# Mutating a minibinder against a YlxR family protein

The target was a YlxR family protein from Eggerthellaceae.

Target sequence: MDQTTPAKKKQRTCVACGATDTKRALLRIVRSPLGVVSFDPSGRAPGRGAYVCSAECFAAARKAGKLDRALRTKLGEQDLERIAGEMSRDTSRCVGRE

Starting binder sequence: PISPKEEYRFWQLILRAAQSNSPEVRRQAVKLFELFEREMSDKDLKEFLQDQVNAYEDNERLARIANAMYDALEANPGKGAELFEEYLKQQ

Folding the sequences together gives this model.
């Protein structure tokens, strides 16, 4: 009888380009339990997630319908604009660089 | 079909039931897993579970439950709940 092993982290893959998180950091987009789609910088926010390499991959995945499918929801233009803004603040900003 | 809102609520119920010391309550987790299998494609359910395993990086117990469900679907597509029930009996 095999011993219980710790759960192994599953490899993350960008829904736009297929790049894996072994080669680059991926950004998690999450649909919350209340149905709100947002950028999740922690990677632990509750909900259904999908991953992208960058804001460019986010836009490409949305345009191809891949984000909607992965999150089981429809993203409107307001969602795209808001989430792109959230990603810009987190990935391109310096909040006092502690 | 399970709505996106209900999807996560049922997921939370699975996690709570699977962690119970009561075999009867753990069987509820199996029934809810069967519901997921009826309402989602195998591919969609695996993707959801894969994300949950990764999201529970700081909670090994929850990650193990999610991974057991994922592995059960890998081994027995469309009927993963049967293998998950065996997993829970070993807990």
């Amino acid at each position: 009888m095999d011993q219980t092993t710790p759960a192994k982290k599953k490899q993350r893959t960008c829904v736009a380009c297929g790049a894996t998180d072994t080669k680059r950091a991926l950004l998690r987009i999450v649909r919350s339990p209340l149905g709100v789609v947002s950028f999740d910088p922690s990677g632990r926010a509750p909900g259904r997630g999908a991953y992208v390499c960058s804001a460019e991959c986010f836009a490409a995945a949305r345009k191809a319908g891949k984000l909607d499918r992965a999150l089981r929801t429809k993203l409107g233009e307001q969602d795209l604009e808001r989430i792109a803004g959230e990603m810009s603040r987190d990935t391109s900003r310096c909040v006092g660089r502690e | 079909p399970i709505s996106p809102k209900e999807e996560y609520r049922f997921w939370q119920l699975i996690l709570r039931a699977a962690q119970s010391n009561s075999p009867e309550v753990r069987r509820q987790a199996v029934k809810l897993f069967e519901l997921f299998e009826r309402e989602m494609s195998d591919k969609d359910l695996k993707e959801f579970l894969q994300d949950q395993v990764n999201a529970y990086e700081d909670n090994e117990r929850l990650a193990r439950i999610a991974n057991a469900m994922y592995d059960a679907l890998e081994a027995n597509p469309g009927k993963g709940a049967e293998l998950f029930e065996e997993y829970l009996k070993q807990q």

All structures and binding effects described here were predicted by computation, and none was measured.

## The arginine-rich patch and its neighboring loops

The first mutant carried E7Y in helix 1 of the binder, and its predicted binding was far weaker than that of the starting design. Glu7 had formed salt bridges with target Arg31, Arg48 and Arg72, whereas the mutant had no reliable bound structure. Tyrosine is bulky and uncharged, so it probably could not balance this cluster of positive charge. The starting design remained the parent sequence.

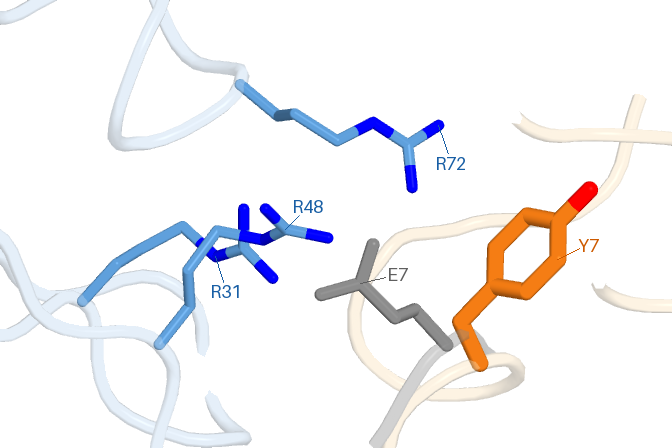
E7Y is shown on the parent's pose, with the old side chain gray, the new one orange, and target Arg31, Arg48 and Arg72 blue. Each close-up shows one of several predicted models, with close polar atoms joined by dashes; the text goes by what most predictions agree on, which may be fewer bonds.

Q52M, in helix 3, was computed to be strongly unfavorable. The Gln52 side chain had made a hydrogen bond to the backbone of target Gly47. Methionine has a similar length but lacks the amide needed for that bond, which may explain why the mutant could not be placed on the target with confidence.

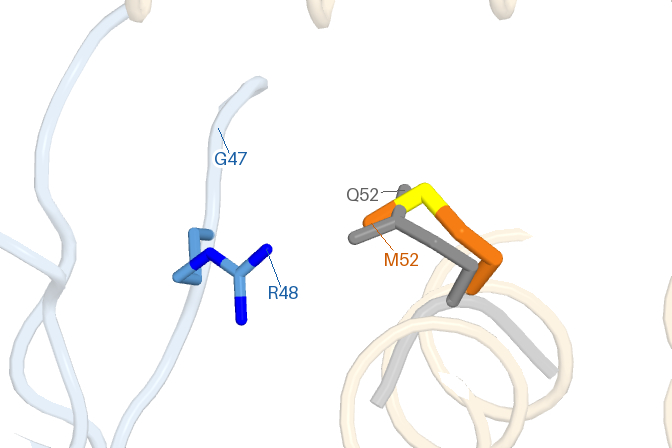
Q52M is shown beside target Gly47 and Arg48.

With Y8Q in helix 1 and N67E in helix 4, predicted affinity fell sharply. Binder Tyr8 had rested against target Pro33, Pro46 and Gly47, while Asn67 had touched target Ala7 and hydrogen-bonded to target Lys10. No dependable complex emerged. Aromatic rings fit well against prolines, making the loss of tyrosine a plausible cause, although its effect could not be separated from that of N67E.

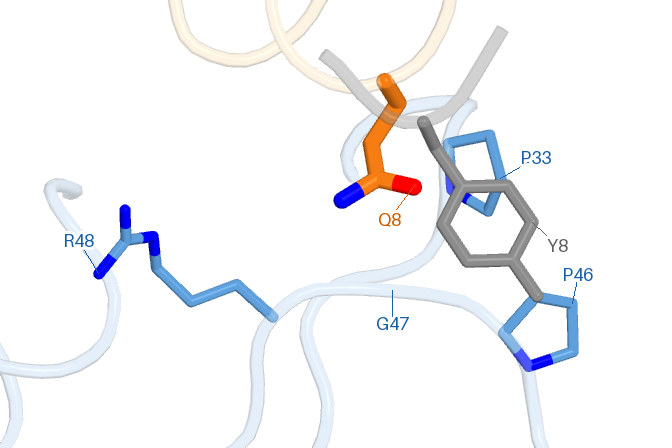
Y8Q appears with target Pro33, Pro46, Gly47 and Arg48.

A mutant with two loop mutations, K5R and D58G, was predicted to bind better. Binder Lys5 had only grazed target Pro33, while Asp58 had lain against target Arg44 and formed a salt bridge with it. Neither Arg5 nor Gly58 kept a lasting contact, so the contacts did not explain the gain, and neither mutation could be credited alone. The salt bridge was evidently dispensable in this combination. Both mutations entered the parent sequence.

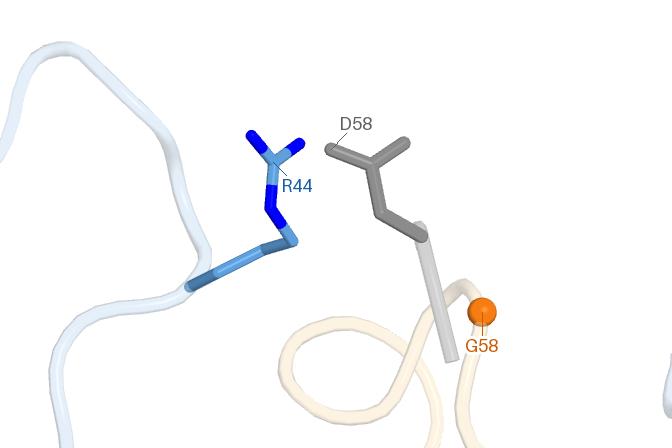
D58G is drawn next to target Arg44.

Combining Y8Q with A55K in helix 3 made predicted binding much weaker. The mutant lacked the ring that had covered target Pro33, Pro46 and Gly47, and it found no convincing pose. Binder Ala55 had sat at the edge of target Arg28, Gly43 and Arg44, where a lysine might also have been repelled. Both mutants containing Y8Q fared poorly, which implicated Tyr8 without isolating it.

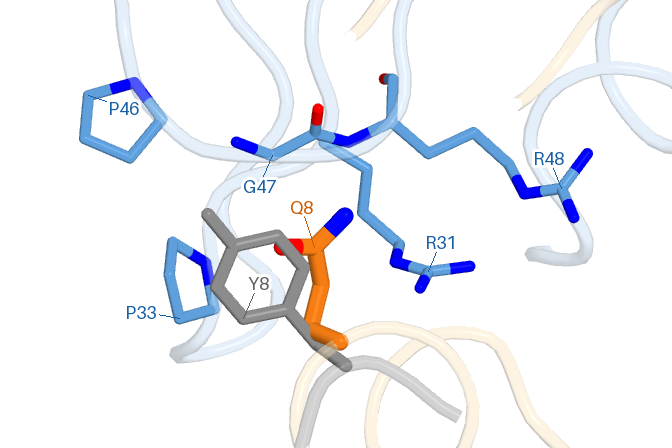
Y8Q is overlaid on the parent's pose near target Arg31, Pro33, Pro46, Gly47 and Arg48.

P4D, in the loop before helix 1, and N54E, in helix 3, were together predicted to be very harmful. Pro4 had packed against target Arg31. Asn54 had fitted against target Lys10 and Arg12 and hydrogen-bonded to the Lys10 backbone. Although both new acids replaced residues facing basic side chains, no well-defined complex resulted, suggesting that added negative charge could not substitute for local fit.

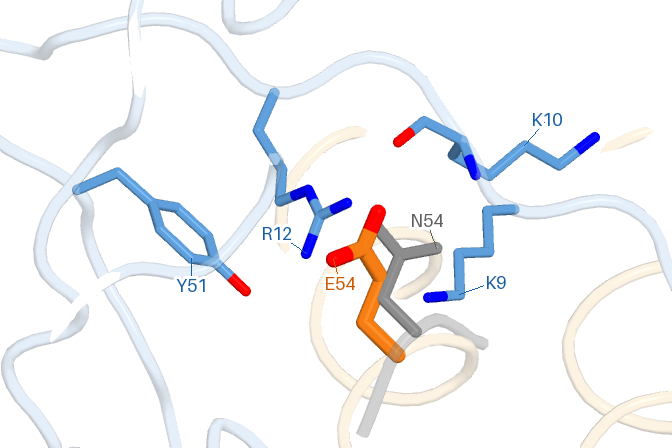
N54E is set on the parent's pose among target Lys9, Lys10, Arg12 and Tyr51.

The helix 1 mutation E7D lowered predicted affinity greatly. Aspartate retained the charge with which Glu7 had engaged target Arg31, Arg48 and Arg72, yet the mutant had no reliable placement. Its side chain is one methylene group shorter. Read together with E7Y, this suggested that the position needed both a carboxylate and enough length to hold it among the arginines.

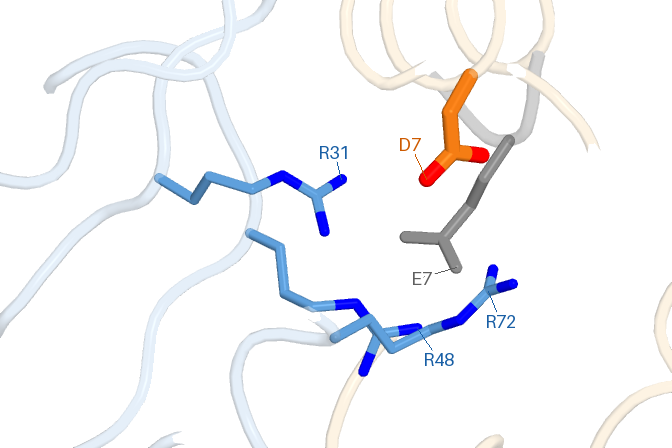
E7D is shown on the parent's pose with target Arg31, Arg48 and Arg72.

A55L, in helix 3, left predicted binding about the same. Where alanine had just brushed the target, leucine packed against target Arg28 and Arg44. Elsewhere, binder Pro4 met target Gly35, the backbone of binder Glu39 hydrogen-bonded to target Arg72, and binder Asp44 paired with target Arg69. The site had room for a larger nonpolar group, but the added contacts brought no clear advantage, and the parent sequence kept Ala55.

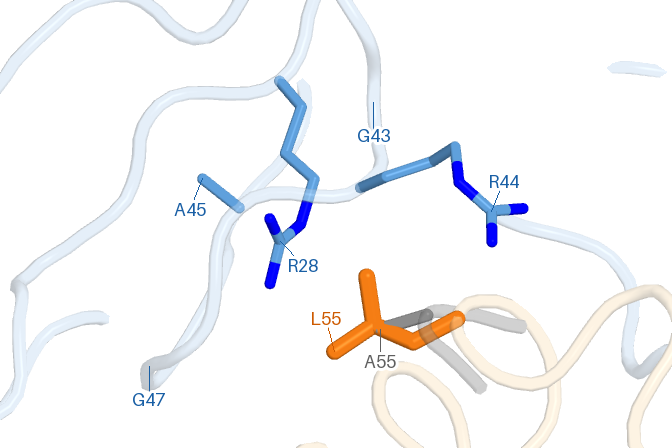
A55L appears beside target Arg28, Gly43, Arg44, Ala45 and Gly47.

The loop mutant P4Q was predicted to bind far worse. Pro4 had leaned on target Arg31, and with glutamine there the binder had no trustworthy pose. Proline both offers a compact nonpolar surface and restricts the backbone, so a flexible polar replacement may have cost either the packing or the local shape leading into helix 1.

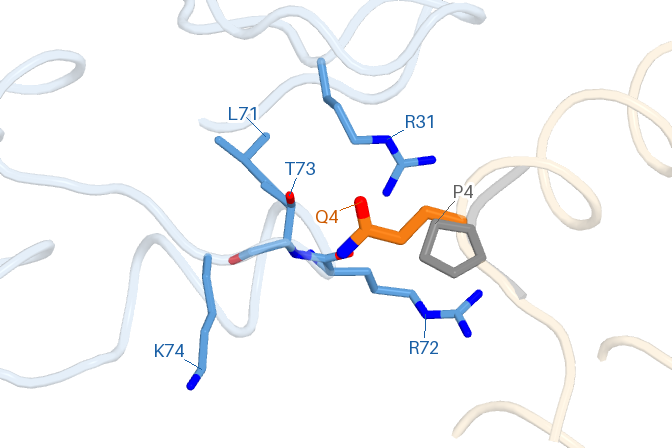
P4Q is laid onto the parent's pose near target Arg31, Leu71, Arg72, Thr73 and Lys74.

## The target's N-terminal segment and central surface

Q52S in helix 3, paired with E60Q in helix 4, was computed to be highly unfavorable. Gln52 had hydrogen-bonded to the backbone of target Gly47, while Glu60 had contacted target Pro6 and bonded to the backbone of target Ala7. The mutant's placement was uncertain. Serine may have been too short to reach Gly47, consistent with the need for that bond suggested by Q52M, but E60Q could also have contributed.

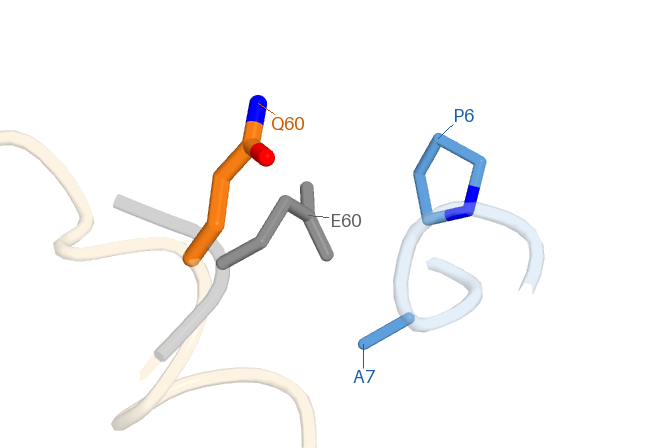
E60Q is shown on the parent's pose beside target Pro6 and Ala7.

Predicted affinity dropped steeply with the loop mutation E57A and the helix 4 mutation Y70M. Glu57 had made only glancing contact with target Arg44, whereas Tyr70 had packed against target Lys10. No credible complex was obtained. Losing an aromatic face beside the lysine, losing negative charge near the arginine, or both could have been responsible.

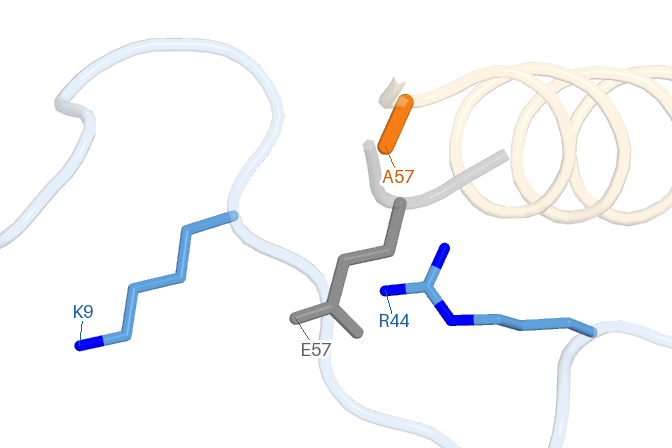
E57A is drawn with target Lys9 and Arg44.

P4V, in the binder's N-terminal loop, also gave much weaker predicted binding. Valine is small and nonpolar like proline, yet the packing against target Arg31 gave way to an unresolved pose. Since polar glutamine and nonpolar valine were both unfavorable as single mutations, the important feature was probably proline's ring shape or its restraint of the backbone.

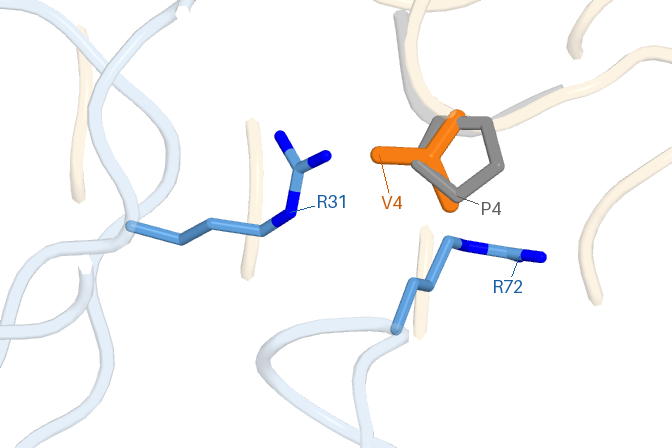
P4V is shown near target Arg31 and Arg72.

The mutant carrying D51E in helix 3 and D71M in helix 4 was predicted to bind much worse. Binder Asp51 had formed a salt bridge with target Arg28 and nestled against target Gly49 and Tyr51, hydrogen-bonding to both. Binder Asp71 had paired with target Lys10. The mutant did not settle into a clear position. The longer glutamate may have overshot a closely fitted polar site, while methionine removed a complementary charge, and their shares of the loss were unknown.

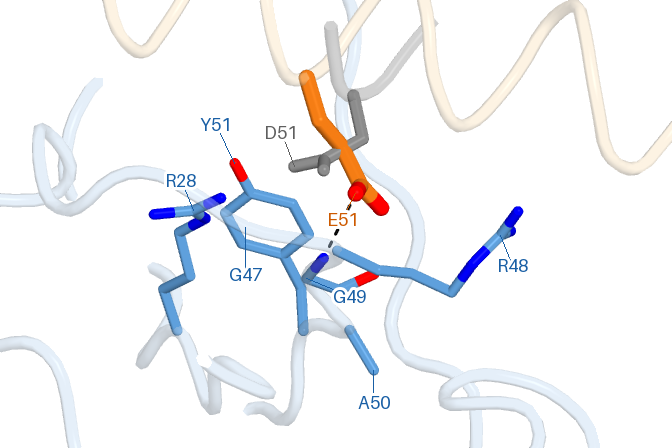
D51E appears among target Arg28, Gly47, Arg48, Gly49, Ala50 and Tyr51.

## The interface periphery and the target's lysines

D42P, at the start of helix 3, raised predicted affinity. Neither residue held a steady contact with the target, but binder Asp44 gained a salt bridge with target Arg48, and binder Gln90 gained a hydrogen bond to target Gln3. Proline is often well suited to the first turn of a helix, so it may have acted indirectly by steadying helix 3. The mutation was carried into the parent sequence.

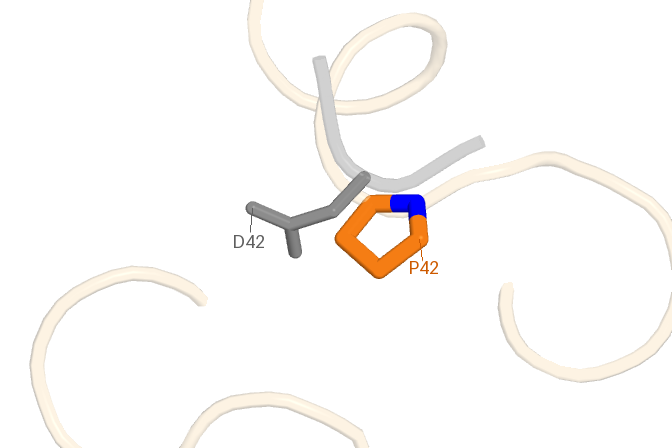
D42P is shown with no target residue close enough to draw.

At the binder's C-terminus, Q91M was predicted to be harmless, with essentially no change in binding. Gln91 had rested against target Gln3, and methionine made no persistent contact. Meanwhile, the backbone of binder Glu57 gained a hydrogen bond to target Arg44. Either the terminal contact mattered little or its loss was offset. The parent sequence retained Gln91.

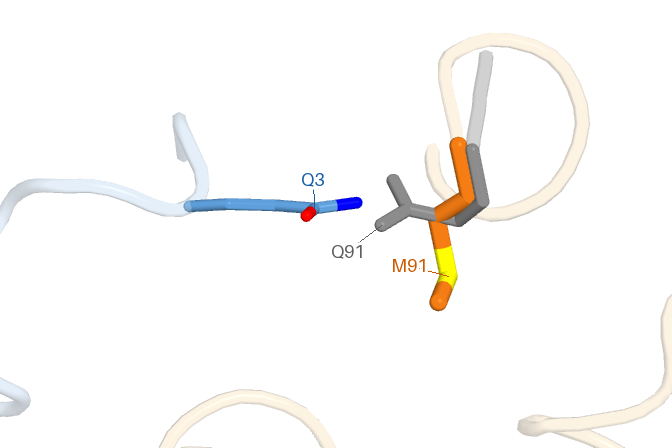
Q91M is drawn beside target Gln3.

With L73F in helix 4, predicted binding was stronger. Neither leucine nor phenylalanine touched the target consistently, but the pose shifted. Binder Gln50 exchanged its packing against target Lys10 for Lys9 and gained a hydrogen bond to the backbone of target Lys8. Binder Val53 also reached Lys9, while binder Asn67 lost its contacts with target Ala7 and Lys10. The larger side chain may have altered packing within the binder and thereby how its helices met the lysines. L73F joined the parent sequence.

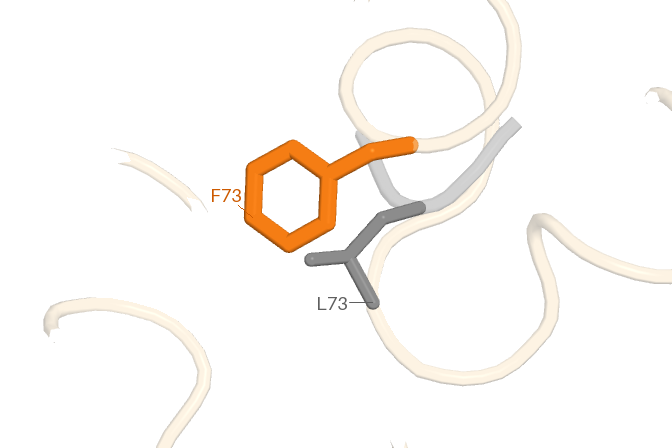
L73F is shown without target residues, since none lay close enough.

N54S in helix 3 and D71Q in helix 4 were jointly computed to be very unfavorable. Asn54 had packed against target Lys10 and Arg12, hydrogen-bonding to the backbone of the former and to the latter. Asp71 had by then been paired with target Lys9. The mutant yielded no reliable complex. Serine's shorter reach and glutamine's lack of charge were both plausible causes, and neither was tested alone.

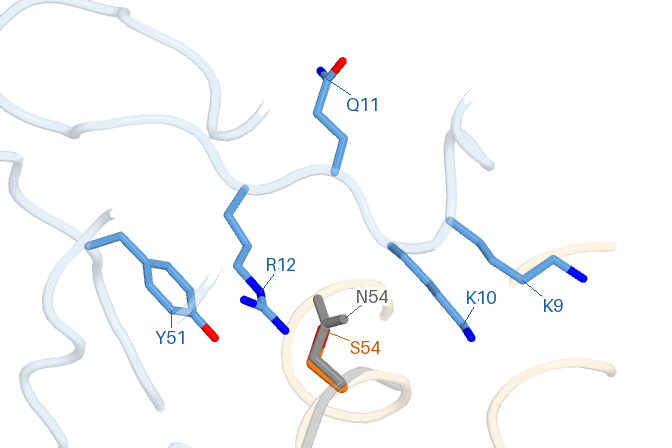
N54S is placed on the parent's pose with target Lys9, Lys10, Gln11, Arg12 and Tyr51.

## The whole interface

The best design carried K5R, D42P, D58G and L73F, and it was predicted to bind far better than the starting design, with a confidently modelled interface.

Final binder sequence: PISPREEYRFWQLILRAAQSNSPEVRRQAVKLFELFEREMSPKDLKEFLQDQVNAYEGNERLARIANAMYDAFEANPGKGAELFEEYLKQQ

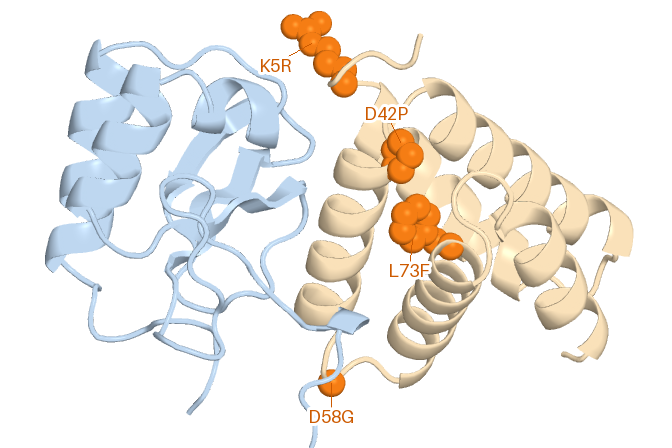
The final complex is shown with the target pale blue, the binder pale orange, and side chains that differ from the start as orange spheres.

Against this basic target, the predictions favored precisely placed acids, hydrogen bonds to exposed backbone, and aromatic packing. Single mutations gave the clearest evidence for three binder positions: proline at 4 against target Arg31, a full-length glutamate at 7 among target Arg31, Arg48 and Arg72, and glutamine at 52 for the backbone of target Gly47.

Paired mutations gave less direct support for an aromatic ring at binder position 8 against target Pro33 and Pro46, a short acid at 51 beside target Arg28, and asparagine at 54 against target Lys10 and Arg12. The same held for binder Tyr70 and Asp71, which offered packing and negative charge to target Lys9 in the final model. Binder Phe48 lay against target Arg48, and binder Gln50 and Val53 lined the target's lysines, but these were never mutated.

The predictions disfavored changing the length, charge or ring structure of the central contact residues, even by a substitution as conservative as E7D. Adding acids or contacts did not by itself raise predicted affinity. They favored preserving the central side chains while varying the surrounding scaffold, where every retained mutation introduced a residue with no steady target contact of its own.